# Mutating a minibinder against a Cytophagales DUF952 domain-containing protein

Target, the DUF952 domain-containing protein: MIYHIVVQSEWSLQANHDLYFPADFNSVGFIHCCTYSQLKGVLQRYFQDRSDLLLLSIDEHMLDAELKYEPGLNGELFPHLYGPINSKSIVKVELIR

Starting minibinder, 94 residues: MTLEEQLEAALALVRARLSPEDAREVARGVRRIFARFARVARRYPGHEVQVPYYLRVSDDGIHRFEALMYVVPRSSGRPVPESSREYRFVYRAQ

Backbone model:
């Protein structure tokens, strides 16, 4: 199980579509995901003082795009998804702070 | 970026990743998708657009262009959910 954090307004653009793309996909080239143990650190580092966040729970075995574990800023390995998240791989969407 | 600028970027990707023959066919599909969204975008004067896309090139010869397109008015900077369209084009090389 891997996770992706999305702002509620961005999710509303795509909730009824078969594919999810973050707005910066063309410039970044992959989707930033995290493991459960990494989630707290990601929220503290990148999403401080945000209250409109959704957590996508993703079954990595159902992904269509290629998943690679690659070093982040501090050398810790993070799951990077090279393509959009196909909607069938999203098993849960829940509001988080 | 304008929709036309984003079309040219998408076409450049297609030409870089595929044989000239396959790129010509996929580019035709990509142009049709962008033309369809252009009709949506005309309803929002003074707009910008966001067009994240992905070209999937497979060893089985099935190539897919997948995109999400939506309008972002310059006045608000906020995406318009009702403008959001998802497009797919599938090309099967021989």
């Amino acid at each position: 199980m891997i996770y992706h954090i999305v702002v509620q307004s961005e999710w509303s653009l795509q909730a009824n579509h078969d594919l999810y793309f973050p707005a910066d996909f063309n410039s970044v080239g992959f989707i930033h995901c995290c493991t459960y143990s990494q989630l707290k650190g990601v929220l503290q580092r990148y999403f401080q003082d945000r209250s409109d966040l959704l957590l996508l729970s993703i079954d990595e075995h159902m992904l269509d795009a290629e998943l690679k574990y690659e070093p982040g800023l501090n050398g810790e390995l993070f799951p990077h998804l090279y393509g959009p998240i196909n909607s069938k791989s999203i098993v849960k969407v829940e509001l988080i702070r | 970026m304008t929709l036309e600028e984003q079309l040219e970027a998408a076409l450049a990707l297609v030409r870089a990743r595929l044989s000239p023959e396959d790129a010509r066919e996929v580019a035709r599909g990509v142009r049709r998708i962008f033309a369809r969204f252009a009709r949506v975008a005309r309803r929002y004067p003074g707009h910008e657009v966001q067009v994240p896309y992905y070209l999937r090139v497979s060893d089985d010869g099935i190539h897919r262009f997948e995109a999400l397109m939506y309008v972002v008015p310059r006045s608000s900077g906020r995406p318009v959910p009702e403008s959001s369209r998802e497009y797919r084009f599938v090309y099967r090389a021989q």

The target site combined helical residues L13, Q14, F25 and N26 with loop residues including H17, D18, L19, F21, G83 and P84. The binder met it with three strands and a loop, its first strand making backbone hydrogen bonds to target N26. All structures were predicted, and all changes in binding were computed from them rather than measured.

## Trial 1

The binder received two mutations, P to N at position 52 and E to Q at position 86. In the first strand, P52 had rested on target F21. In the third, E86 had touched target H17, D18 and L19, hydrogen-bonding to the D18 and L19 backbone.

The pair far outperformed the start in silico and became the parent sequence. N52 kept the F21 contact and bonded to the backbone of target P22, while Q86 preserved the backbone bonds without placing a negative charge beside D18. Relief of repulsion may have helped, but neither mutation was tested alone.

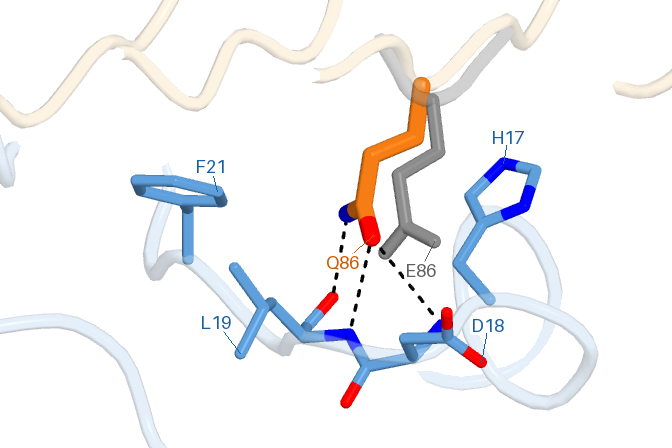
E to Q at position 86, with the old side chain gray, the new one orange, and target H17, D18, L19 and F21 blue. The close-ups each come from a single predicted structure, whose polar contacts are dashed; some don't hold up in repeat predictions, and the text doesn't count them.

## Trial 2

R to E at position 43 reversed a charge in the binder's second helix, where the arginine had no steady target contact. The mutation was predicted to be neutral and was not kept. Glutamate likewise stayed clear of the target.

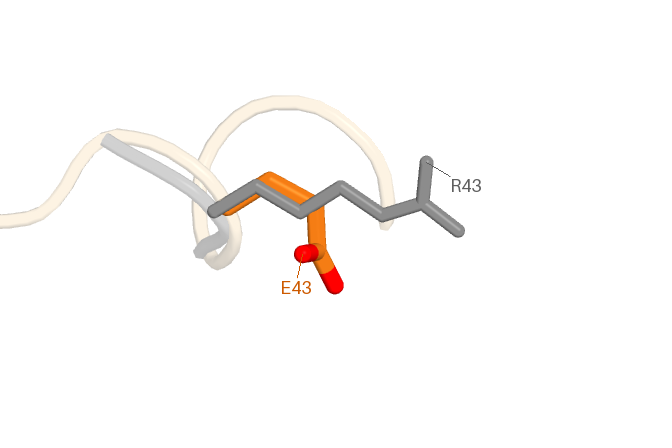
R to E at position 43, with no target residue nearby.

## Trial 3

Q to K at position 86 replaced the glutamine that touched target H17 and L19 and bonded to the D18 and L19 backbone. The modelled interaction got far weaker, and the parent sequence stood. The binder could not be placed reliably. Although lysine's charge complements D18, its side chain cannot accept hydrogen bonds, which this loop may require.

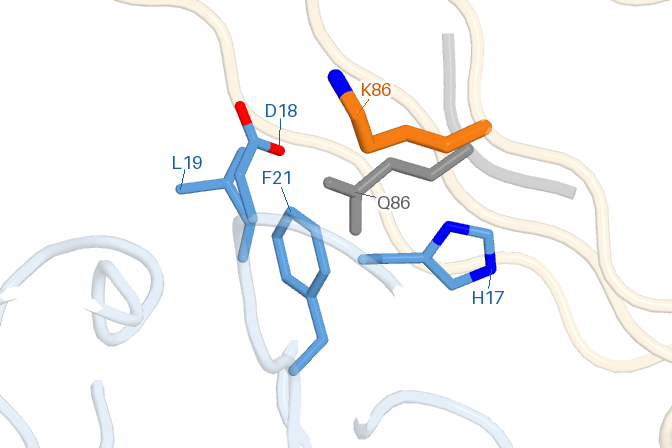
Q to K at position 86, beside target H17, D18, L19 and F21.

## Trial 4

Y to K at position 54 removed a first-strand ring lying against target F21, F25, G83 and P84. Predicted binding was essentially unchanged, and tyrosine stayed. Lysine retained all but the F21 contact, suggesting that its long hydrocarbon stem could stand in for much of the ring.

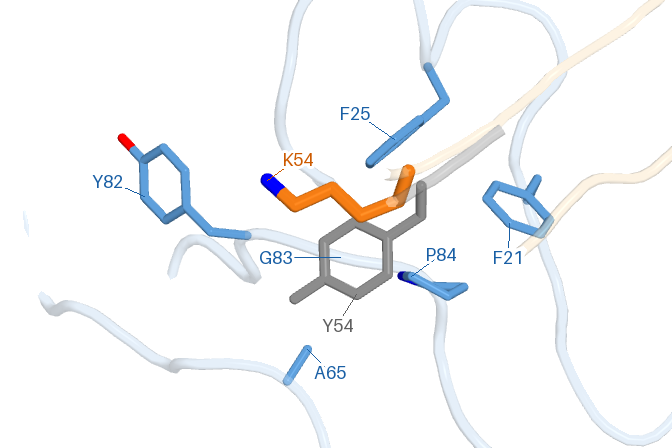
Y to K at position 54, near target F21, F25, G83 and P84.

## Trial 5

N to W at position 52 accompanied Q to K at position 86. Binder N52 had contacted target F21 and the P22 backbone, while Q86 had held the target loop from H17 to L19.

The combination was predicted to be strongly deleterious and was discarded. No dependable bound arrangement emerged. Because K86 alone had been similarly damaging, the effect of tryptophan remained unknown.

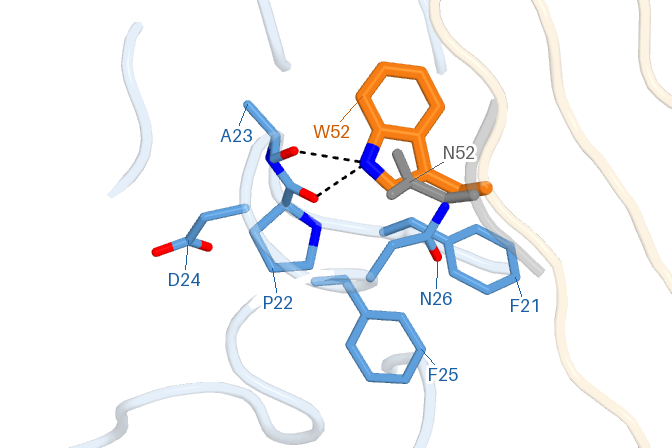
N to W at position 52, beside target residues F21 through N26.

## Trial 6

E to D at position 66 shortened an acidic second-strand side chain that touched target L19. This was predicted to improve binding, and the variant became the parent sequence. D66 still touched L19, while binder V51 lost its backbone bond to target N26. These contacts did not explain the gain.

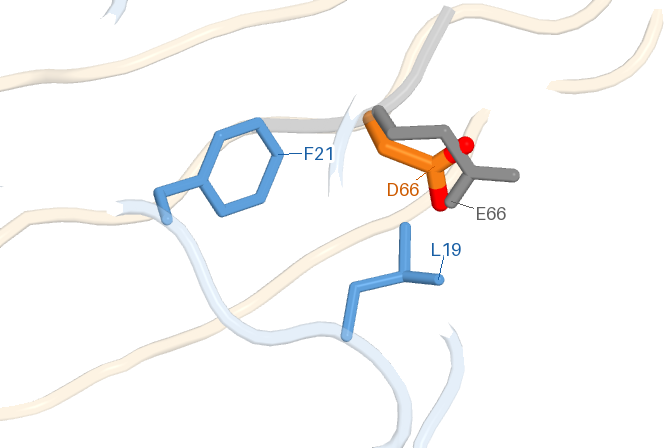
E to D at position 66, near target L19 and F21.

## Trial 7

S to K at position 84 replaced a loop serine that hydrogen-bonded to target H17 and the L13 backbone. The mutation was expected to reduce affinity and was dropped.

Lysine kept those bonds and added packing against both residues. However, binder P81 left L13, and binder Q86 lost its bonds to the target backbone. The larger side chain probably disturbed its neighbors' fit.

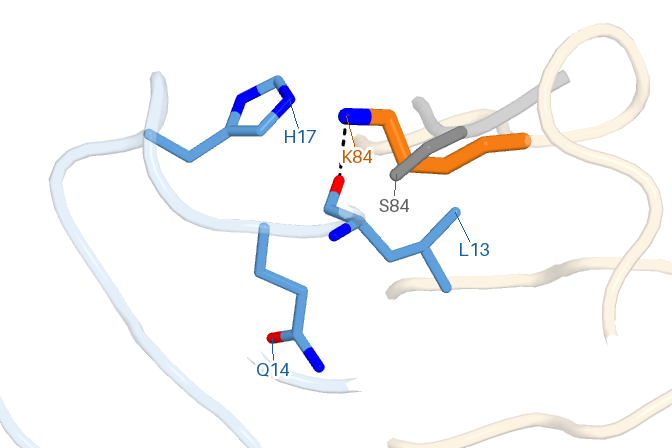
S to K at position 84, beside target L13, Q14 and H17.

## Trial 8

V to A at position 71 trimmed a second-strand residue with no lasting target contact. The variant matched the parent sequence in silico and was not adopted. Alanine made no steady contact either, consistent with a side chain outside the interface.

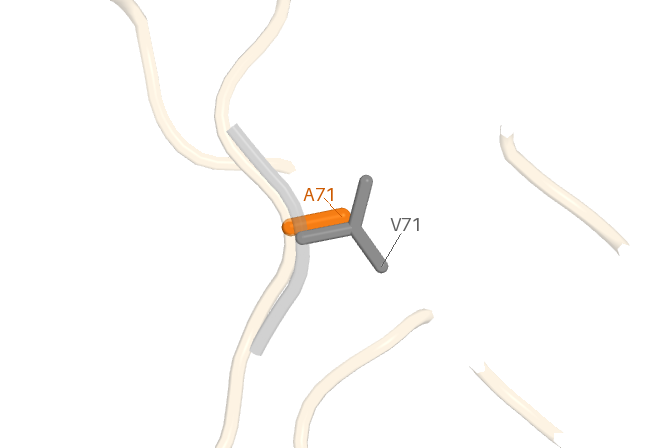
V to A at position 71, with no target residue in range.

## Trial 9

L to R at position 68 was paired with R to N at position 88. In the binder's second strand, L68 had nestled against target Q14 and F21; in the third, R88 had only grazed target L19.

The pair was predicted to impair binding severely and was set aside. R68 kept leucine's partners, adding a salt bridge to target E10 and a bond to the F21 backbone, while N88 made no steady contact. Other polar contacts appeared, but binder P81, S84 and Q86 lost interactions with target L13, H17 and D18, respectively. Accommodating arginine may have displaced them, although neither mutation was isolated.

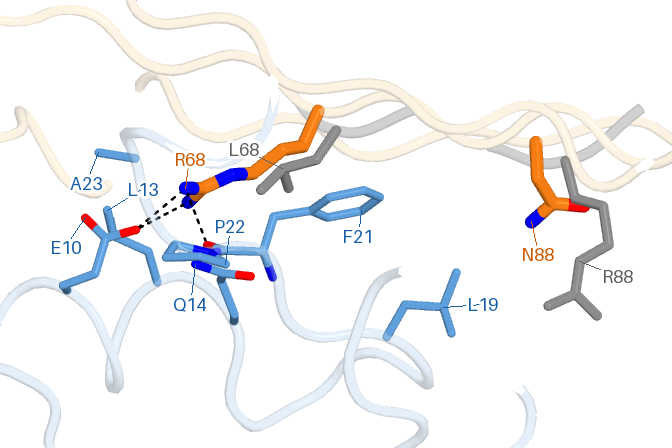
L to R at position 68 and R to N at position 88, near target E10, Q14, L19 and F21.

## Trial 10

R to E at position 43, where arginine still lacked a target partner, was repeated on the parent sequence containing D66. The modelled interaction again stayed level, so arginine remained. As before, glutamate did not engage the target.

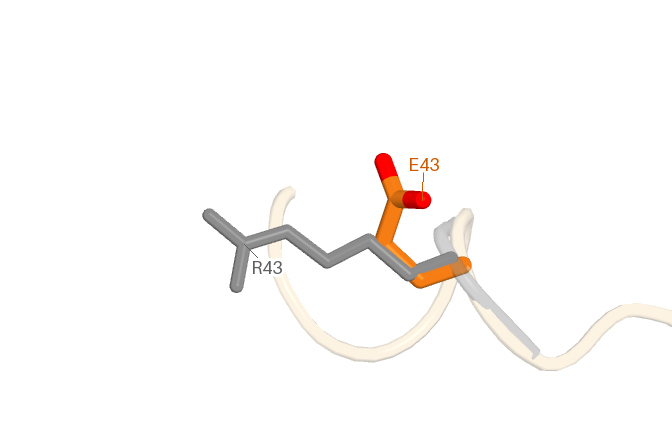
R to E at position 43, with no target residue close enough to draw.

## Trial 11

L to Y at position 68 came with V to T at position 80. Binder L68 had contacted target Q14 and F21, and the loop residue V80 had brushed target L13. The variant greatly underperformed in silico and was rejected. Its placement was too uncertain to reveal new contacts or implicate either mutation.

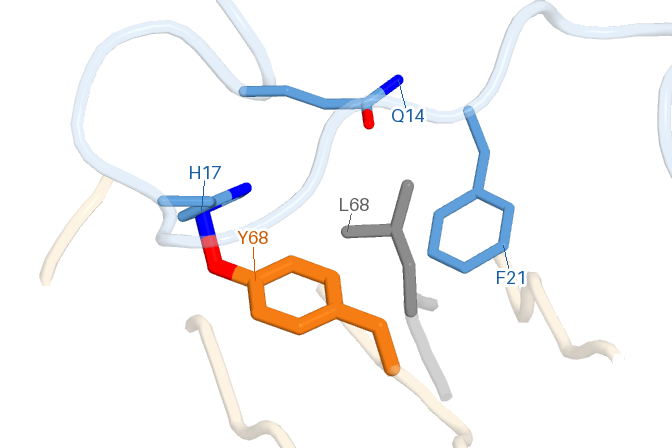
L to Y at position 68, near target Q14, H17 and F21.

## Trial 12

S to A at position 75 removed a hydroxyl from a binder loop residue without a steady target partner. Expected affinity hardly moved, and serine was retained. Alanine also found no partner, which probably explained the indifference.

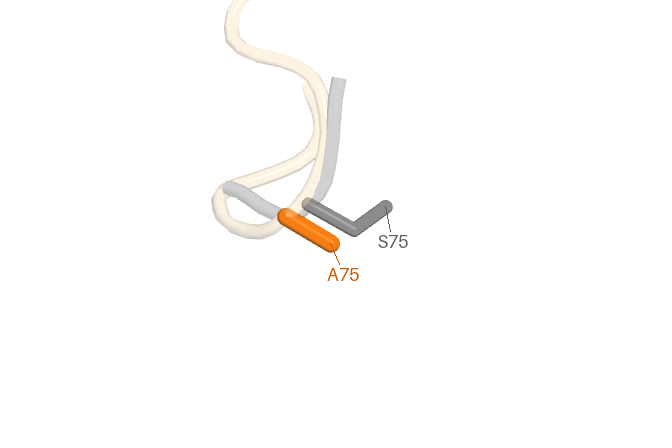
S to A at position 75, with no target residue nearby.

## Trial 13

L to Y at position 68 was now made alone, replacing the leucine against target Q14 and F21. The modelled interaction became much weaker, and leucine stayed.

Tyrosine touched target Q14, H17 and F21 and bonded to the L13 backbone, with further contacts gained elsewhere, so the contacts did not account for the decline. The space may suit a compact aliphatic group better than a bulky, polar-tipped one. This mutation alone could have produced the result of trial 11.

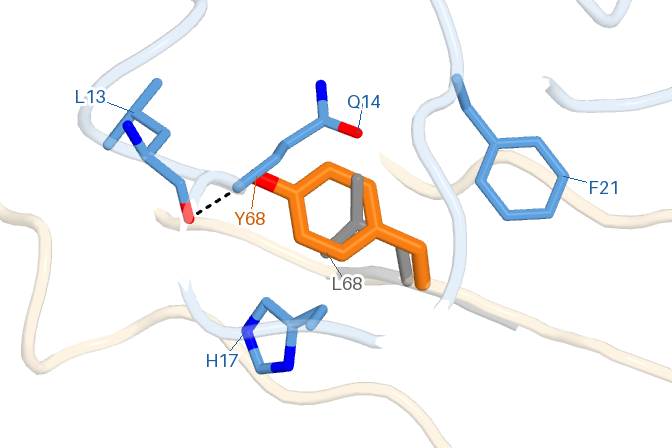
L to Y at position 68, among target L13, Q14, H17 and F21.

## Trial 14

V to A at position 71 and S to A at position 75 were combined, neither original residue having engaged the target. Together they were predicted to be neutral, as each had been separately, and were not carried forward. Both alanines remained without steady target contacts.

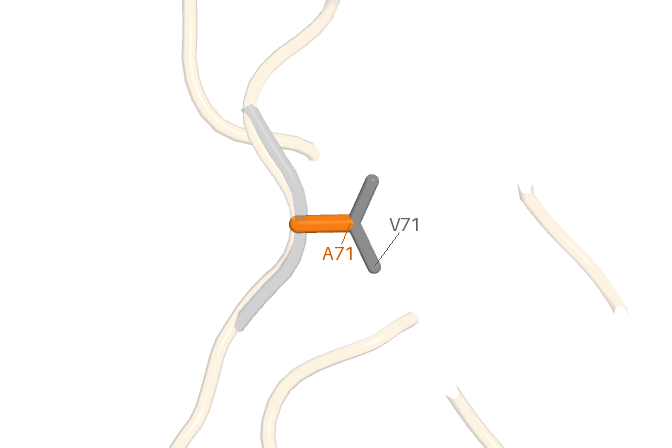
V to A at position 71, with no target residue close by.

## Trial 15

S to G at position 84 deleted the side chain of the serine bonded to target H17 and the L13 backbone. This was expected to reduce affinity sharply, and the parent sequence stood.

Glycine made no steady contact. Despite new hydrogen bonds elsewhere, binder Y54 slipped off target F25 and Q86 stopped packing against target L19. Losing serine's bonds and adding flexibility probably loosened the loop.

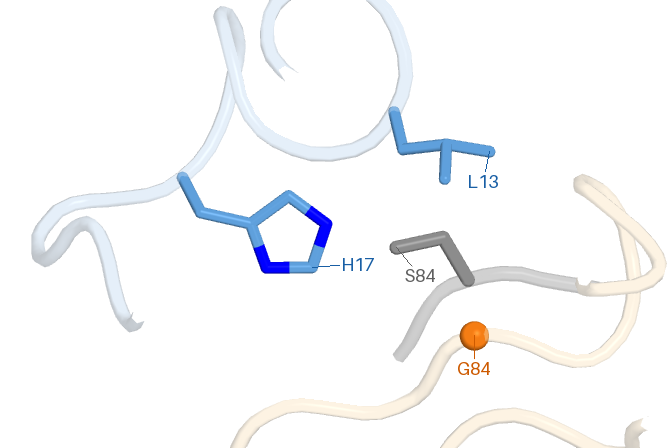
S to G at position 84, beside target L13 and H17.

## Trial 16

Y to D at position 70 was joined by R to Y at position 85. The binder's second-strand Y70 had covered target L13, while third-strand R85 had scarcely reached target H17.

The pair was predicted to be highly deleterious and was discarded. D70 only skimmed target A23, and Y85 had no steady partner. Binder P79 also left L13, and S84 lost its hydrogen bonds. Exchanging a ring for a charge beside hydrophobic L13 was a plausible cause, but was not tested separately.

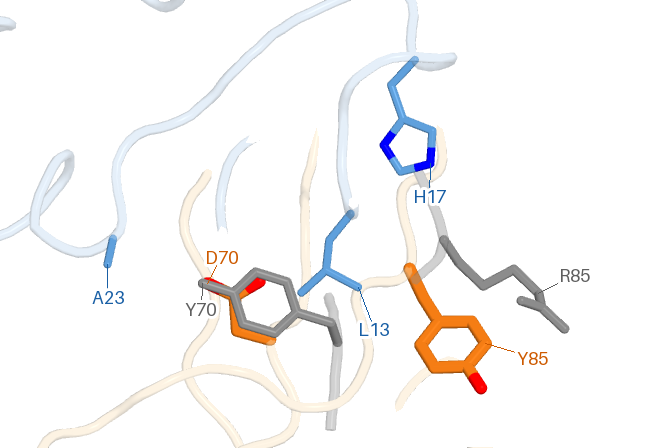
Y to D at position 70 and R to Y at position 85, with target L13, H17 and A23.

## Trial 17

Y to F at position 53 removed the hydroxyl from a first-strand residue that leaned on target N26 and made a backbone bond to it. The variant performed on a par with the parent sequence in silico and was not kept. Phenylalanine preserved both interactions, suggesting that the hydroxyl was dispensable.

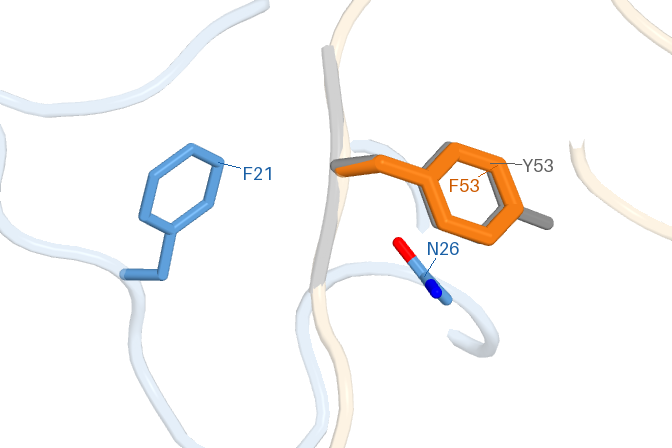
Y to F at position 53, near target F21 and N26.

## Trial 18

N to H at position 52 replaced the asparagine that touched target F21 and bonded to the P22 backbone. Little change in binding was predicted, and asparagine remained.

Histidine contacted target F21, A23, F25 and N26, bonding to N26 instead of P22. Binder V51 regained its bond to N26, but Q50 and Y53 lost their holds on target A23 and N26. Gains and losses apparently balanced.

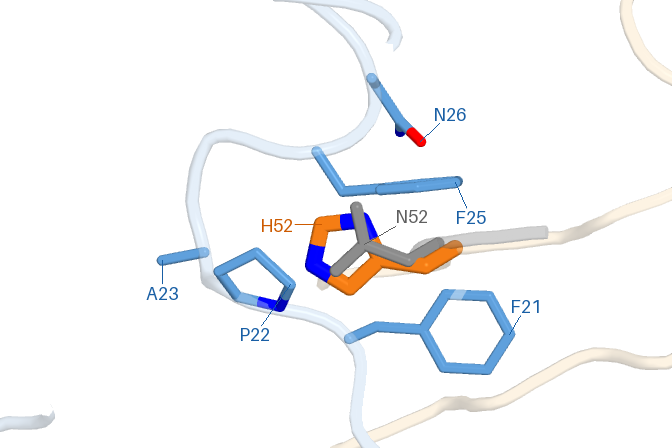
N to H at position 52, among target F21, P22, A23, F25 and N26.

## The final design and the target's preferences

The best design came from trial 6 and far outperformed the start in silico. It carried P to N at position 52, E to D at position 66 and E to Q at position 86.

Final sequence: MTLEEQLEAALALVRARLSPEDAREVARGVRRIFARFARVARRYPGHEVQVNYYLRVSDDGIHRFDALMYVVPRSSGRPVPESSRQYRFVYRAQ

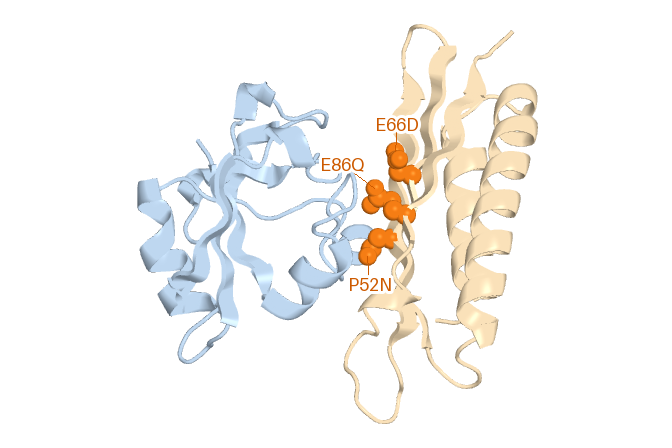
The final complex, with the target pale blue, the binder pale orange and the mutated side chains as orange spheres.

The predictions favored a neutral amide at binder position 86 to bond to the target's D18 and L19 backbone, and a small hydrogen-bonding serine at 84 for target L13 and H17. They preferred leucine at 68 against target Q14 and F21, and aspartate over glutamate at 66 beside target L19. Binder Y70, P79 and P81 supplied nonpolar cover for target L13 that appeared worth preserving.

The first strand, facing target F21, F25 and N26, was more permissive, accepting N or H at 52, Y or F at 53, and Y or K at 54. Mutations at 43, 71 and 75 made little difference. The predictions argued against lysine at 86, glycine or lysine at 84, and tyrosine at 68, and less certainly against arginine at 68 and aspartate at 70, which appeared only in paired mutations.